The target was YoeB, a putative bacterial mRNA interferase, with this sequence: MYPIHLSKKAVKDIASLRKENPKYAAKLWDLILDIFKHPFTGIGEPEALKGDLRGWWSRRITQKHRLVYRIKNEVLEIASCYGHYGDK

The starting binder was a nanobody (VHH) of 122 residues: QVQLVESGGGSVQPGGSLRLSCVVSGYTDSILLVGWFRQVPGKGLEWVSGIIRVFDITYYADSVKGRFTISQDNAKNTVYLQMNSLKPEDTAMYYCAAGRGISFGRENYDYWGKGTQVTVSS

In silico complex, binder last:
Amino acid sequence: MYPIHLSKKAVKDIASLRKENPKYAAKLWDLILDIFKHPFTGIGEPEALKGDLRGWWSRRITQKHRLVYRIKNEVLEIASCYGHYGDK
Amino acid sequence: QVQLVESGGGSVQPGGSLRLSCVVSGYTDSILLVGWFRQVPGKGLEWVSGIIRVFDITYYADSVKGRFTISQDNAKNTVYLQMNSLKPEDTAMYYCAAGRGISFGRENYDYWGKGTQVTVSS
């Protein structure tokens, strides 16, 4: 459906998720597939981000890991998927 | 530029095995999908197997499931197709392809190798 663009950070983050627990990478894949069905609703508690991340969205992978993404020009851009974007 | 070079083709008797290699040079972080296609002369291109590179998720056509295994070595930028229990019907030119999508239709592959011949005959 959409092409996917992974940032350099996102590539490293996927490797980190797989190393920590393969189920986390599997969950990320489920989120990506759900985004293709409905980009801004669905599993993982989709949330529009604020401030410096305005225009980006998040979905929950785990309690501590979030997928940060956007749809731009019919491309799914993934910025990061390891850790939490709003640390604090 | 992204280039793909296949190797490992050859002739084998039914029931035999071959391992194909696809070396990808010029890799970009946007290349998610690597797959194998095959073509019998006079017939259309058939998807065989694919791998979603960064997730290490693999898929197979029903005709090869259980007999073929796709794998990768990212340190060597190489994707492999282990072909076991080969049948005369597996005789074809095998092509490696790479793309940015996650679906396995031919249109989602931007880069193609020149192919390696596999011949299965007694």
């Amino acid at each position: 459906m959409y092409p996917i663009h992974l940032s350099k950070k996102a590539v490293k983050d996927i490797a980190s998720l797989r190393k920590e627990n393969p189920k986390y990478a599997a969950k990320l894949w489920d989120l990506i597939l759900d985004i293709f069905k409905h980009p801004f609703t669905g599993i993982g508690e989709p949330e529009a981000l604020k401030g410096d991340l305005r225009g980006w969205w998040s979905r929950r992978i785990t309690q501590k890991h979030r997928l940060v993404y956007r749809i731009k020009n019919e491309v799914l851009e993934i910025a990061s998927c390891y850790g939490h974007y709003g640390d604090k | 530029q992204v280039q793909l070079v296949e190797s490992g083709g050859g002739s084998v008797q039914p029931g035999g095995s071959l391992r194909l290699s696809c070396v990808v040079s010029g890799y970009t972080d946007s290349i998610l999908l690597v797959g194998w296609f095959r073509q019998v002369p006079g017939k259309g291109l058939e998807w065989v197997s694919g791998i979603i590179r960064v997730f290490d998720i693999t898929y197979y056509a029903d005709s090869v499931k259980g007999r073929f295994t796709i794998s990768q070595d990212n340190a060597k930028n190489t994707v492999y197709l282990q072909m076991n229990s080969l049948k005369p019907e597996d005789t074809a030119m095998y092509y490696c392809a790479a793309g940015r999508g996650i679906s396995f239709g031919r249109e989602n592959y931007d880069y193609w190798g020149k192919g390696t011949q596999v011949t299965v005959s007694s």

The site on YoeB combined an N-terminal strand and its flanking loops (Tyr2 to Ser7) with a helical surface formed by Lys8, Val11, Ile14, Ala15, Arg18, Ala25, Leu28, Trp29 and Ile32. All structures and binding outcomes described here were computed, not measured. Every mutation was in the binder, which is numbered sequentially rather than by an antibody scheme.

Trial 1, Phe55Val in CDR2, came out behind the starting design in the prediction. It exchanged an aromatic ring for a small branched side chain. Neither design could be placed reliably on the target, so no contact explained the loss.

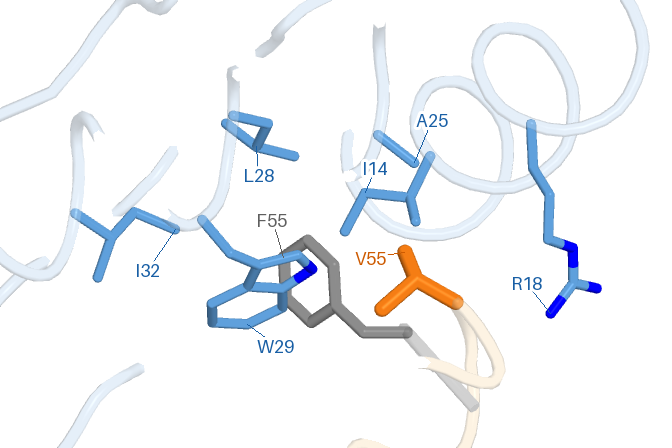
Phe55Val with target Ile14, Leu28, Trp29 and Ile32; close-ups show the old side chain in gray, the new one in orange and target residues in blue. Each close-up shows one of several predicted models, with close polar atoms joined by dashes; the text counts only contacts that most of the models share.

Phe55Leu, in trial 2, also came out behind. Leucine kept more hydrophobic bulk than valine, but the binder's position remained uncertain.

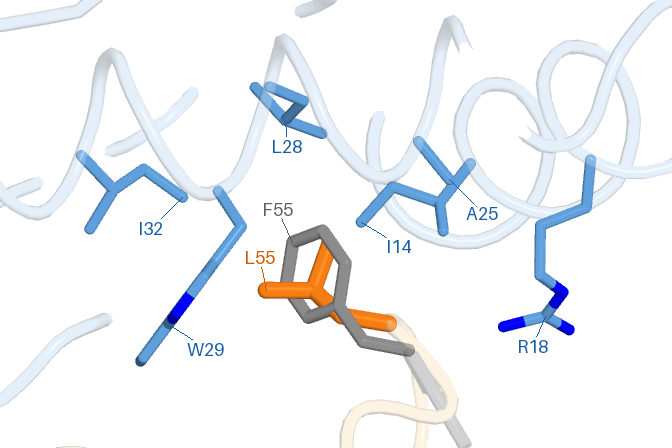
Phe55Leu with target Ile14, Leu28, Trp29 and Ile32.

In trial 3, Asp29Trp in CDR1 came out about level with the start. Where the aspartate had no dependable placement, the new indole lay against target Lys8. That contact brought no clear predicted advantage, and the mutation was not kept.

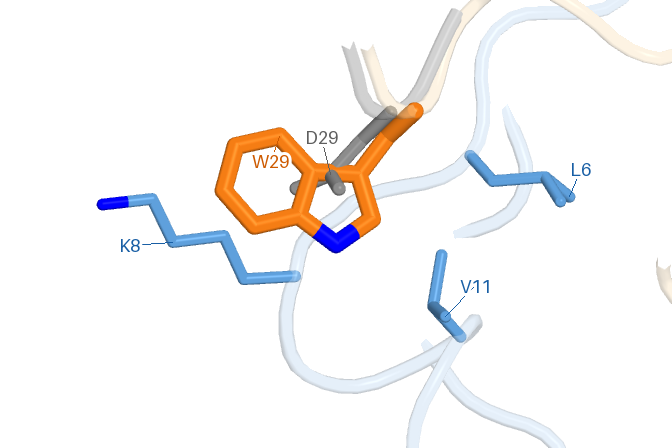
Asp29Trp with target Leu6, Lys8 and Val11.

Trial 4 combined Phe55Leu/Arg100Lys/Phe104Leu and fell behind in the prediction. It removed aromatic rings from CDR2 and CDR3 while keeping the positive charge at position 100. No settled binding mode emerged to show which change mattered.

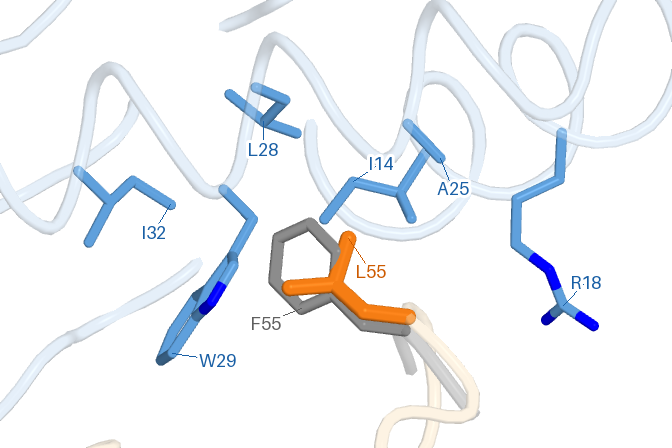
Phe55Leu from trial 4, with target Ile14, Leu28, Trp29 and Ile32.

Leu32Arg/Arg106Ile/Asn108Tyr came out behind in trial 5. CDR1 gained a positive charge, while CDR3 lost one and became more hydrophobic. The docking was still too uncertain to offer a reason.

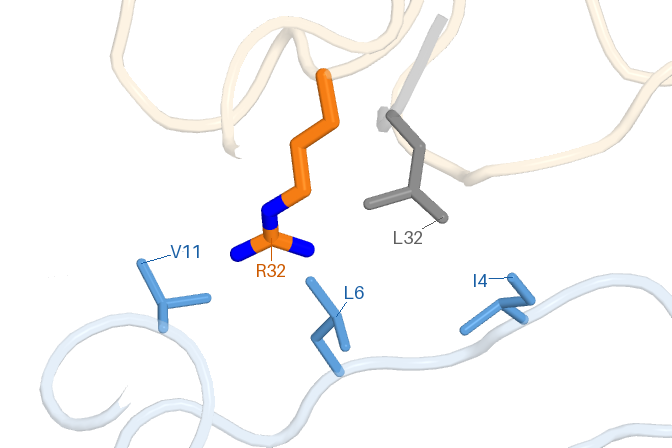
Leu32Arg with target Ile4, Leu6 and Val11.

With Phe55Lys, trial 6 finished behind the start. A flexible, charged side chain replaced the ring, and again no trustworthy contacts could be read.

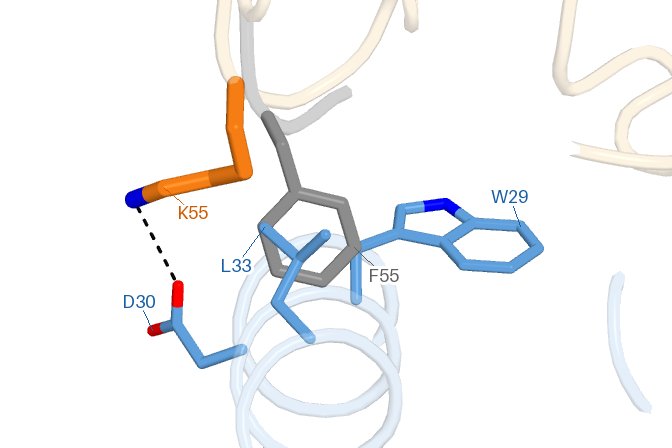
Phe55Lys with target Trp29, Asp30 and Leu33, the old binder laid onto the new pose.

Trial 7, Asp29Tyr/Ser30Ala/Phe55Tyr, came out behind as well. It made CDR1 less polar and added a hydroxyl to the ring at position 55. The interface stayed unresolved, and the hydroxyl's effect could not be separated from the rest.

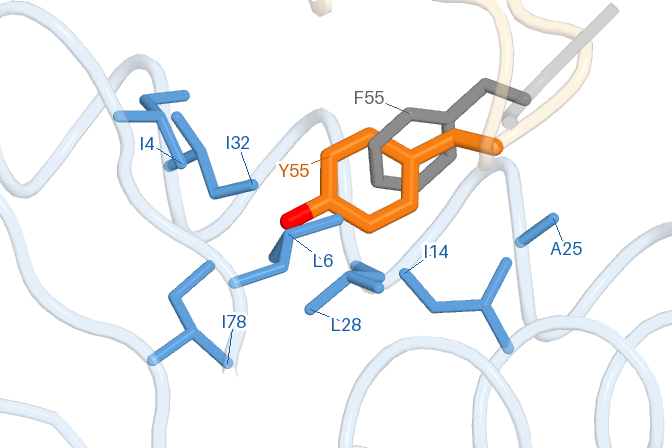
Phe55Tyr with target Leu6, Ile14, Leu28 and Ile32.

Leu32Lys put trial 8 behind in the prediction. A positive charge at this CDR1 position was not enough to give the binder a definite orientation. The starting design remained the running best.

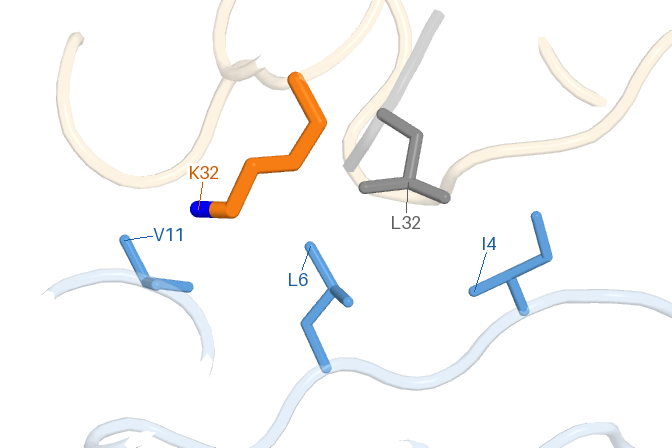
Leu32Lys with target Ile4, Leu6 and Val11.

Trial 9, Leu32Arg/Gly101Leu/Gly105Ala, came out far ahead in the prediction and became the running best. The binder now had a well-defined place on the target. Its Arg32 hydrogen-bonded to the backbone of target Leu6 and rested against Leu6 and Val11, a pairing that suits arginine's polar tip and long aliphatic stem. In CDR3, Leu101 covered target Pro3 and His5, supplying nonpolar surface that glycine lacked. Binder Ala105 made no lasting contact, although replacing two glycines may have stiffened the loop. No single mutation could be credited, and Leu32Arg had already appeared with different partners in trial 5 without such a gain.

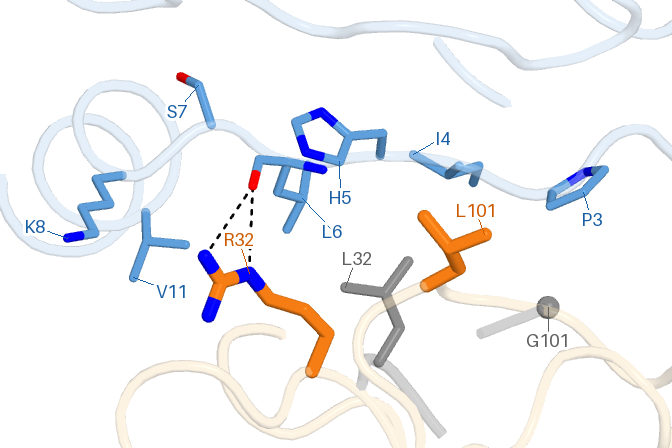
Leu32Arg and Gly101Leu with target Pro3, His5, Leu6 and Val11.

Phe55Trp, in trial 10, came out roughly even with the new running best. Binder Phe55 had sat in a hydrophobic patch of target Ile14, Leu28, Trp29 and Ile32. Tryptophan kept those partners, reached target Leu6 and Ala25, and hydrogen-bonded to the Ala25 backbone. Meanwhile, binder Asn108 lost its contact with target Pro3, so a local gain may have been offset elsewhere. Phe55 was retained.

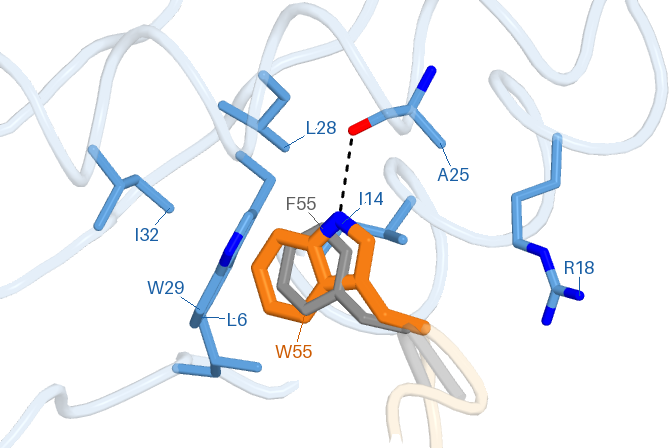
Phe55Trp with target Leu6, Ile14, Ala25, Leu28, Trp29 and Ile32.

In trial 11, Phe55Leu/Ile102Ser/Phe104Trp came out far behind, and the binder no longer docked reliably. All three original residues had touched the target: Phe55 at the hydrophobic patch, Phe104 at Met1, and Ile102 at Ile4 and Leu6, with a backbone-to-backbone hydrogen bond to Ile4. Serine could in principle keep that bond but would offer little of the surrounding nonpolar packing. Disturbing the helical and strand contacts together probably caused the drop, though the share of each mutation was unknown.

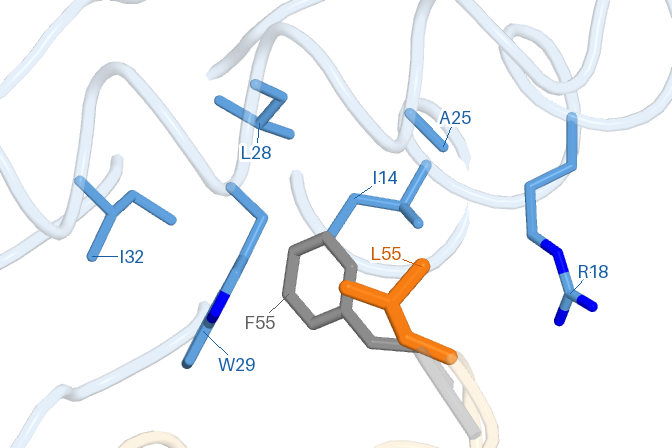
Phe55Leu laid onto the earlier design's pose, with target Ile14, Leu28, Trp29 and Ile32.

Asn108Pro left trial 12 behind the running best. In CDR3, the asparagine had leaned on target Pro3, whereas proline found no consistent partner. Binder Tyr59 also lost contact with target Trp29. Proline's restricted backbone may have reshaped the loop and shifted how the binder sat.

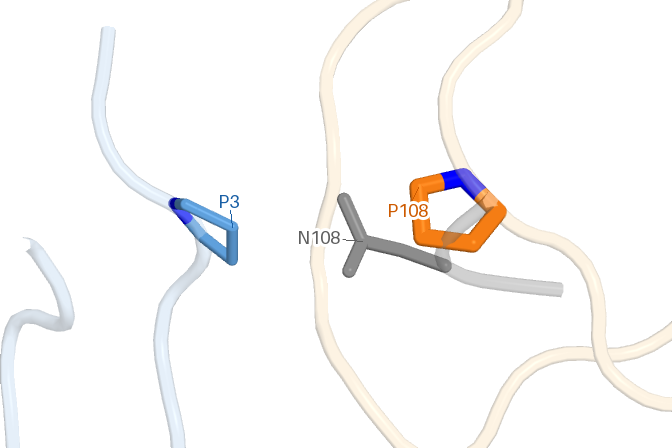
Asn108Pro with target Pro3.

Trial 13 made the single mutation Ile102Trp and came out far behind in the prediction. Isoleucine had fitted against target Ile4 and Leu6 while its backbone paired with Ile4; with tryptophan, the whole binding mode became uncertain. The indole was probably too bulky to let CDR3 lie close along the strand, suggesting that shape mattered here as well as hydrophobicity.

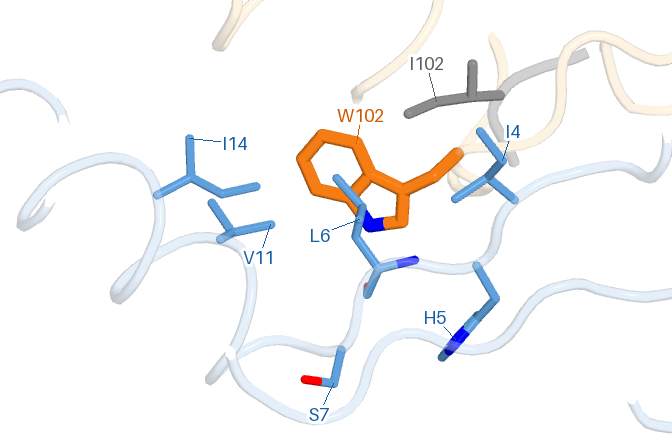
Ile102Trp laid onto the earlier design's pose, with target Ile4, His5 and Leu6.

Arg32Asn/Ile57Lys/Arg100Pro came out behind in trial 14. The shorter Asn32 only grazed target Leu6 and Val11 and lacked arginine's hydrogen bond to the Leu6 backbone. Binder Lys57 still lay against target Trp29, as isoleucine had. Pro100 brushed target Ile4, whereas Arg100 had held no stable contact. Lost reach at position 32 was a plausible cause, but the new charge at 57 or the proline could also have contributed.

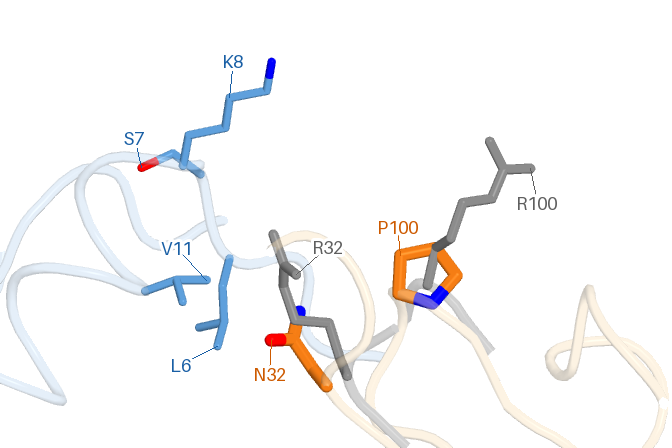
Arg32Asn and Arg100Pro with target Leu6, Ser7, Lys8 and Val11.

In trial 15, Asn108Tyr came out ahead in the prediction and was carried forward. Like asparagine, tyrosine met target Pro3, so the gain came without a new partner. Aromatic rings stack well against proline, and the broader face probably improved the existing contact. The same mutation had been part of the losing combination in trial 5, where its own effect could not be seen.

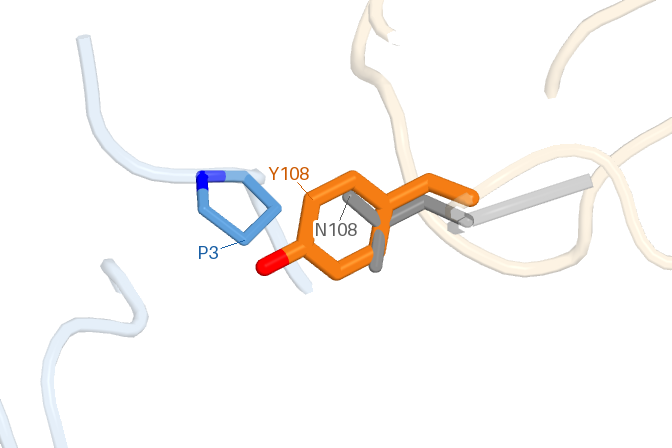
Asn108Tyr with target Pro3.

Thr28Val, in trial 16, finished about level with the running best and was not kept. Swapping a hydroxyl for a methyl left this CDR1 position without a regular target partner, as before. Binder Val54 lost its contact with target Val11, at no evident predicted cost.

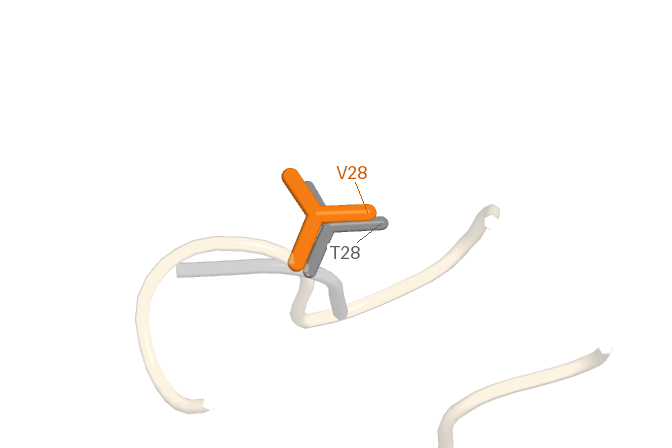
Thr28Val, with no target residue close enough to be drawn.

Trial 17, Arg106Ile, came out neither clearly ahead nor behind. Neither side chain engaged the target consistently, which may explain why removing this CDR3 charge mattered so little. Arg106 stayed.

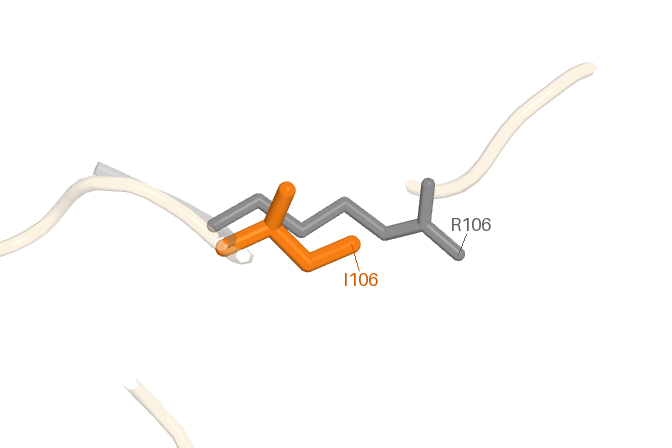
Arg106Ile, with no target residue near enough to show.

With Tyr109Phe, trial 18 came out ahead in the prediction and became the running best. Neither ring made a persistent contact with the target, so the contacts did not explain the gain. Removing the hydroxyl might have changed how CDR3 settled against the rest of the nanobody.

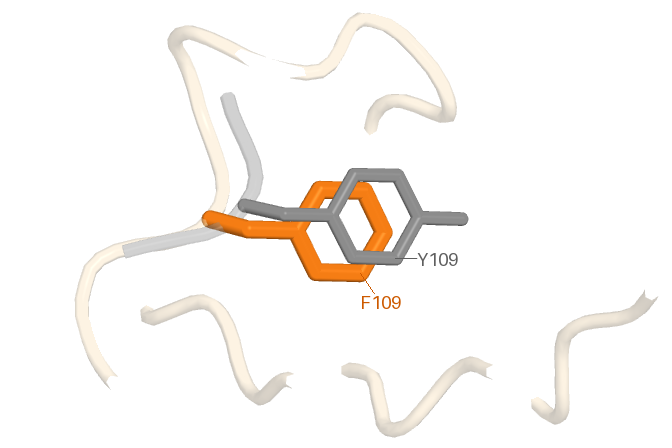
Tyr109Phe, with no target residue within drawing range.

The best design overall carried Leu32Arg/Gly101Leu/Gly105Ala/Asn108Tyr/Tyr109Phe and came out far ahead of the start in the prediction, with a confidently modelled interface: QVQLVESGGGSVQPGGSLRLSCVVSGYTDSIRLVGWFRQVPGKGLEWVSGIIRVFDITYYADSVKGRFTISQDNAKNTVYLQMNSLKPEDTAMYYCAAGRLISFAREYFDYWGKGTQVTVSS

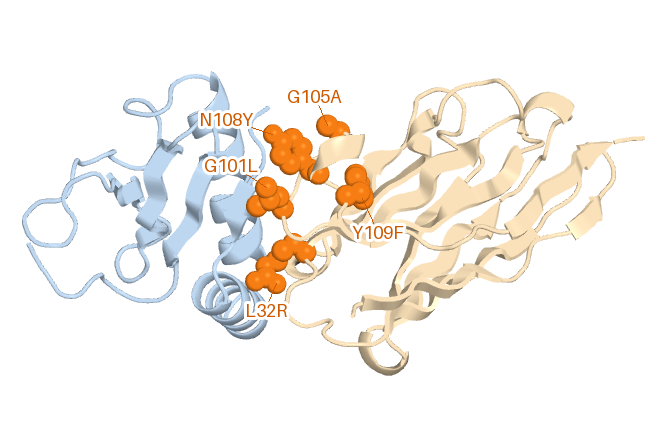
The final complex, with the target in pale blue, the binder in pale orange and side chains that differ from the start as orange spheres.

The predictions favored a binder that held both YoeB's helical patch and its N-terminal strand. On the helices, binder Phe55 sat among target Ile14, Leu28, Trp29 and Ile32. A large hydrophobic ring appeared to suit that position: tryptophan was level with phenylalanine, while valine, leucine and lysine fell behind in the starting background. Nearby, the aliphatic binder residues Ile52 and Ile57 met target Trp29, and Val54 touched target Val11 and Ile14 while its backbone hydrogen-bonded to Arg18.

Along the strand, the favored design used a long hydrogen-bond donor, Arg32, to reach the backbone of target Leu6, and a medium-sized aliphatic residue, Ile102, to pair with target Ile4. Binder Leu101 added nonpolar cover over target Pro3 and His5, with the small Ser103 and aromatic Tyr108 also against Pro3. Away from direct contact, phenylalanine was preferred to tyrosine at binder position 109. The predictions argued against tryptophan at 102 and proline at 108 and, less certainly because other mutations came with them, against short polar side chains at 32 and 102.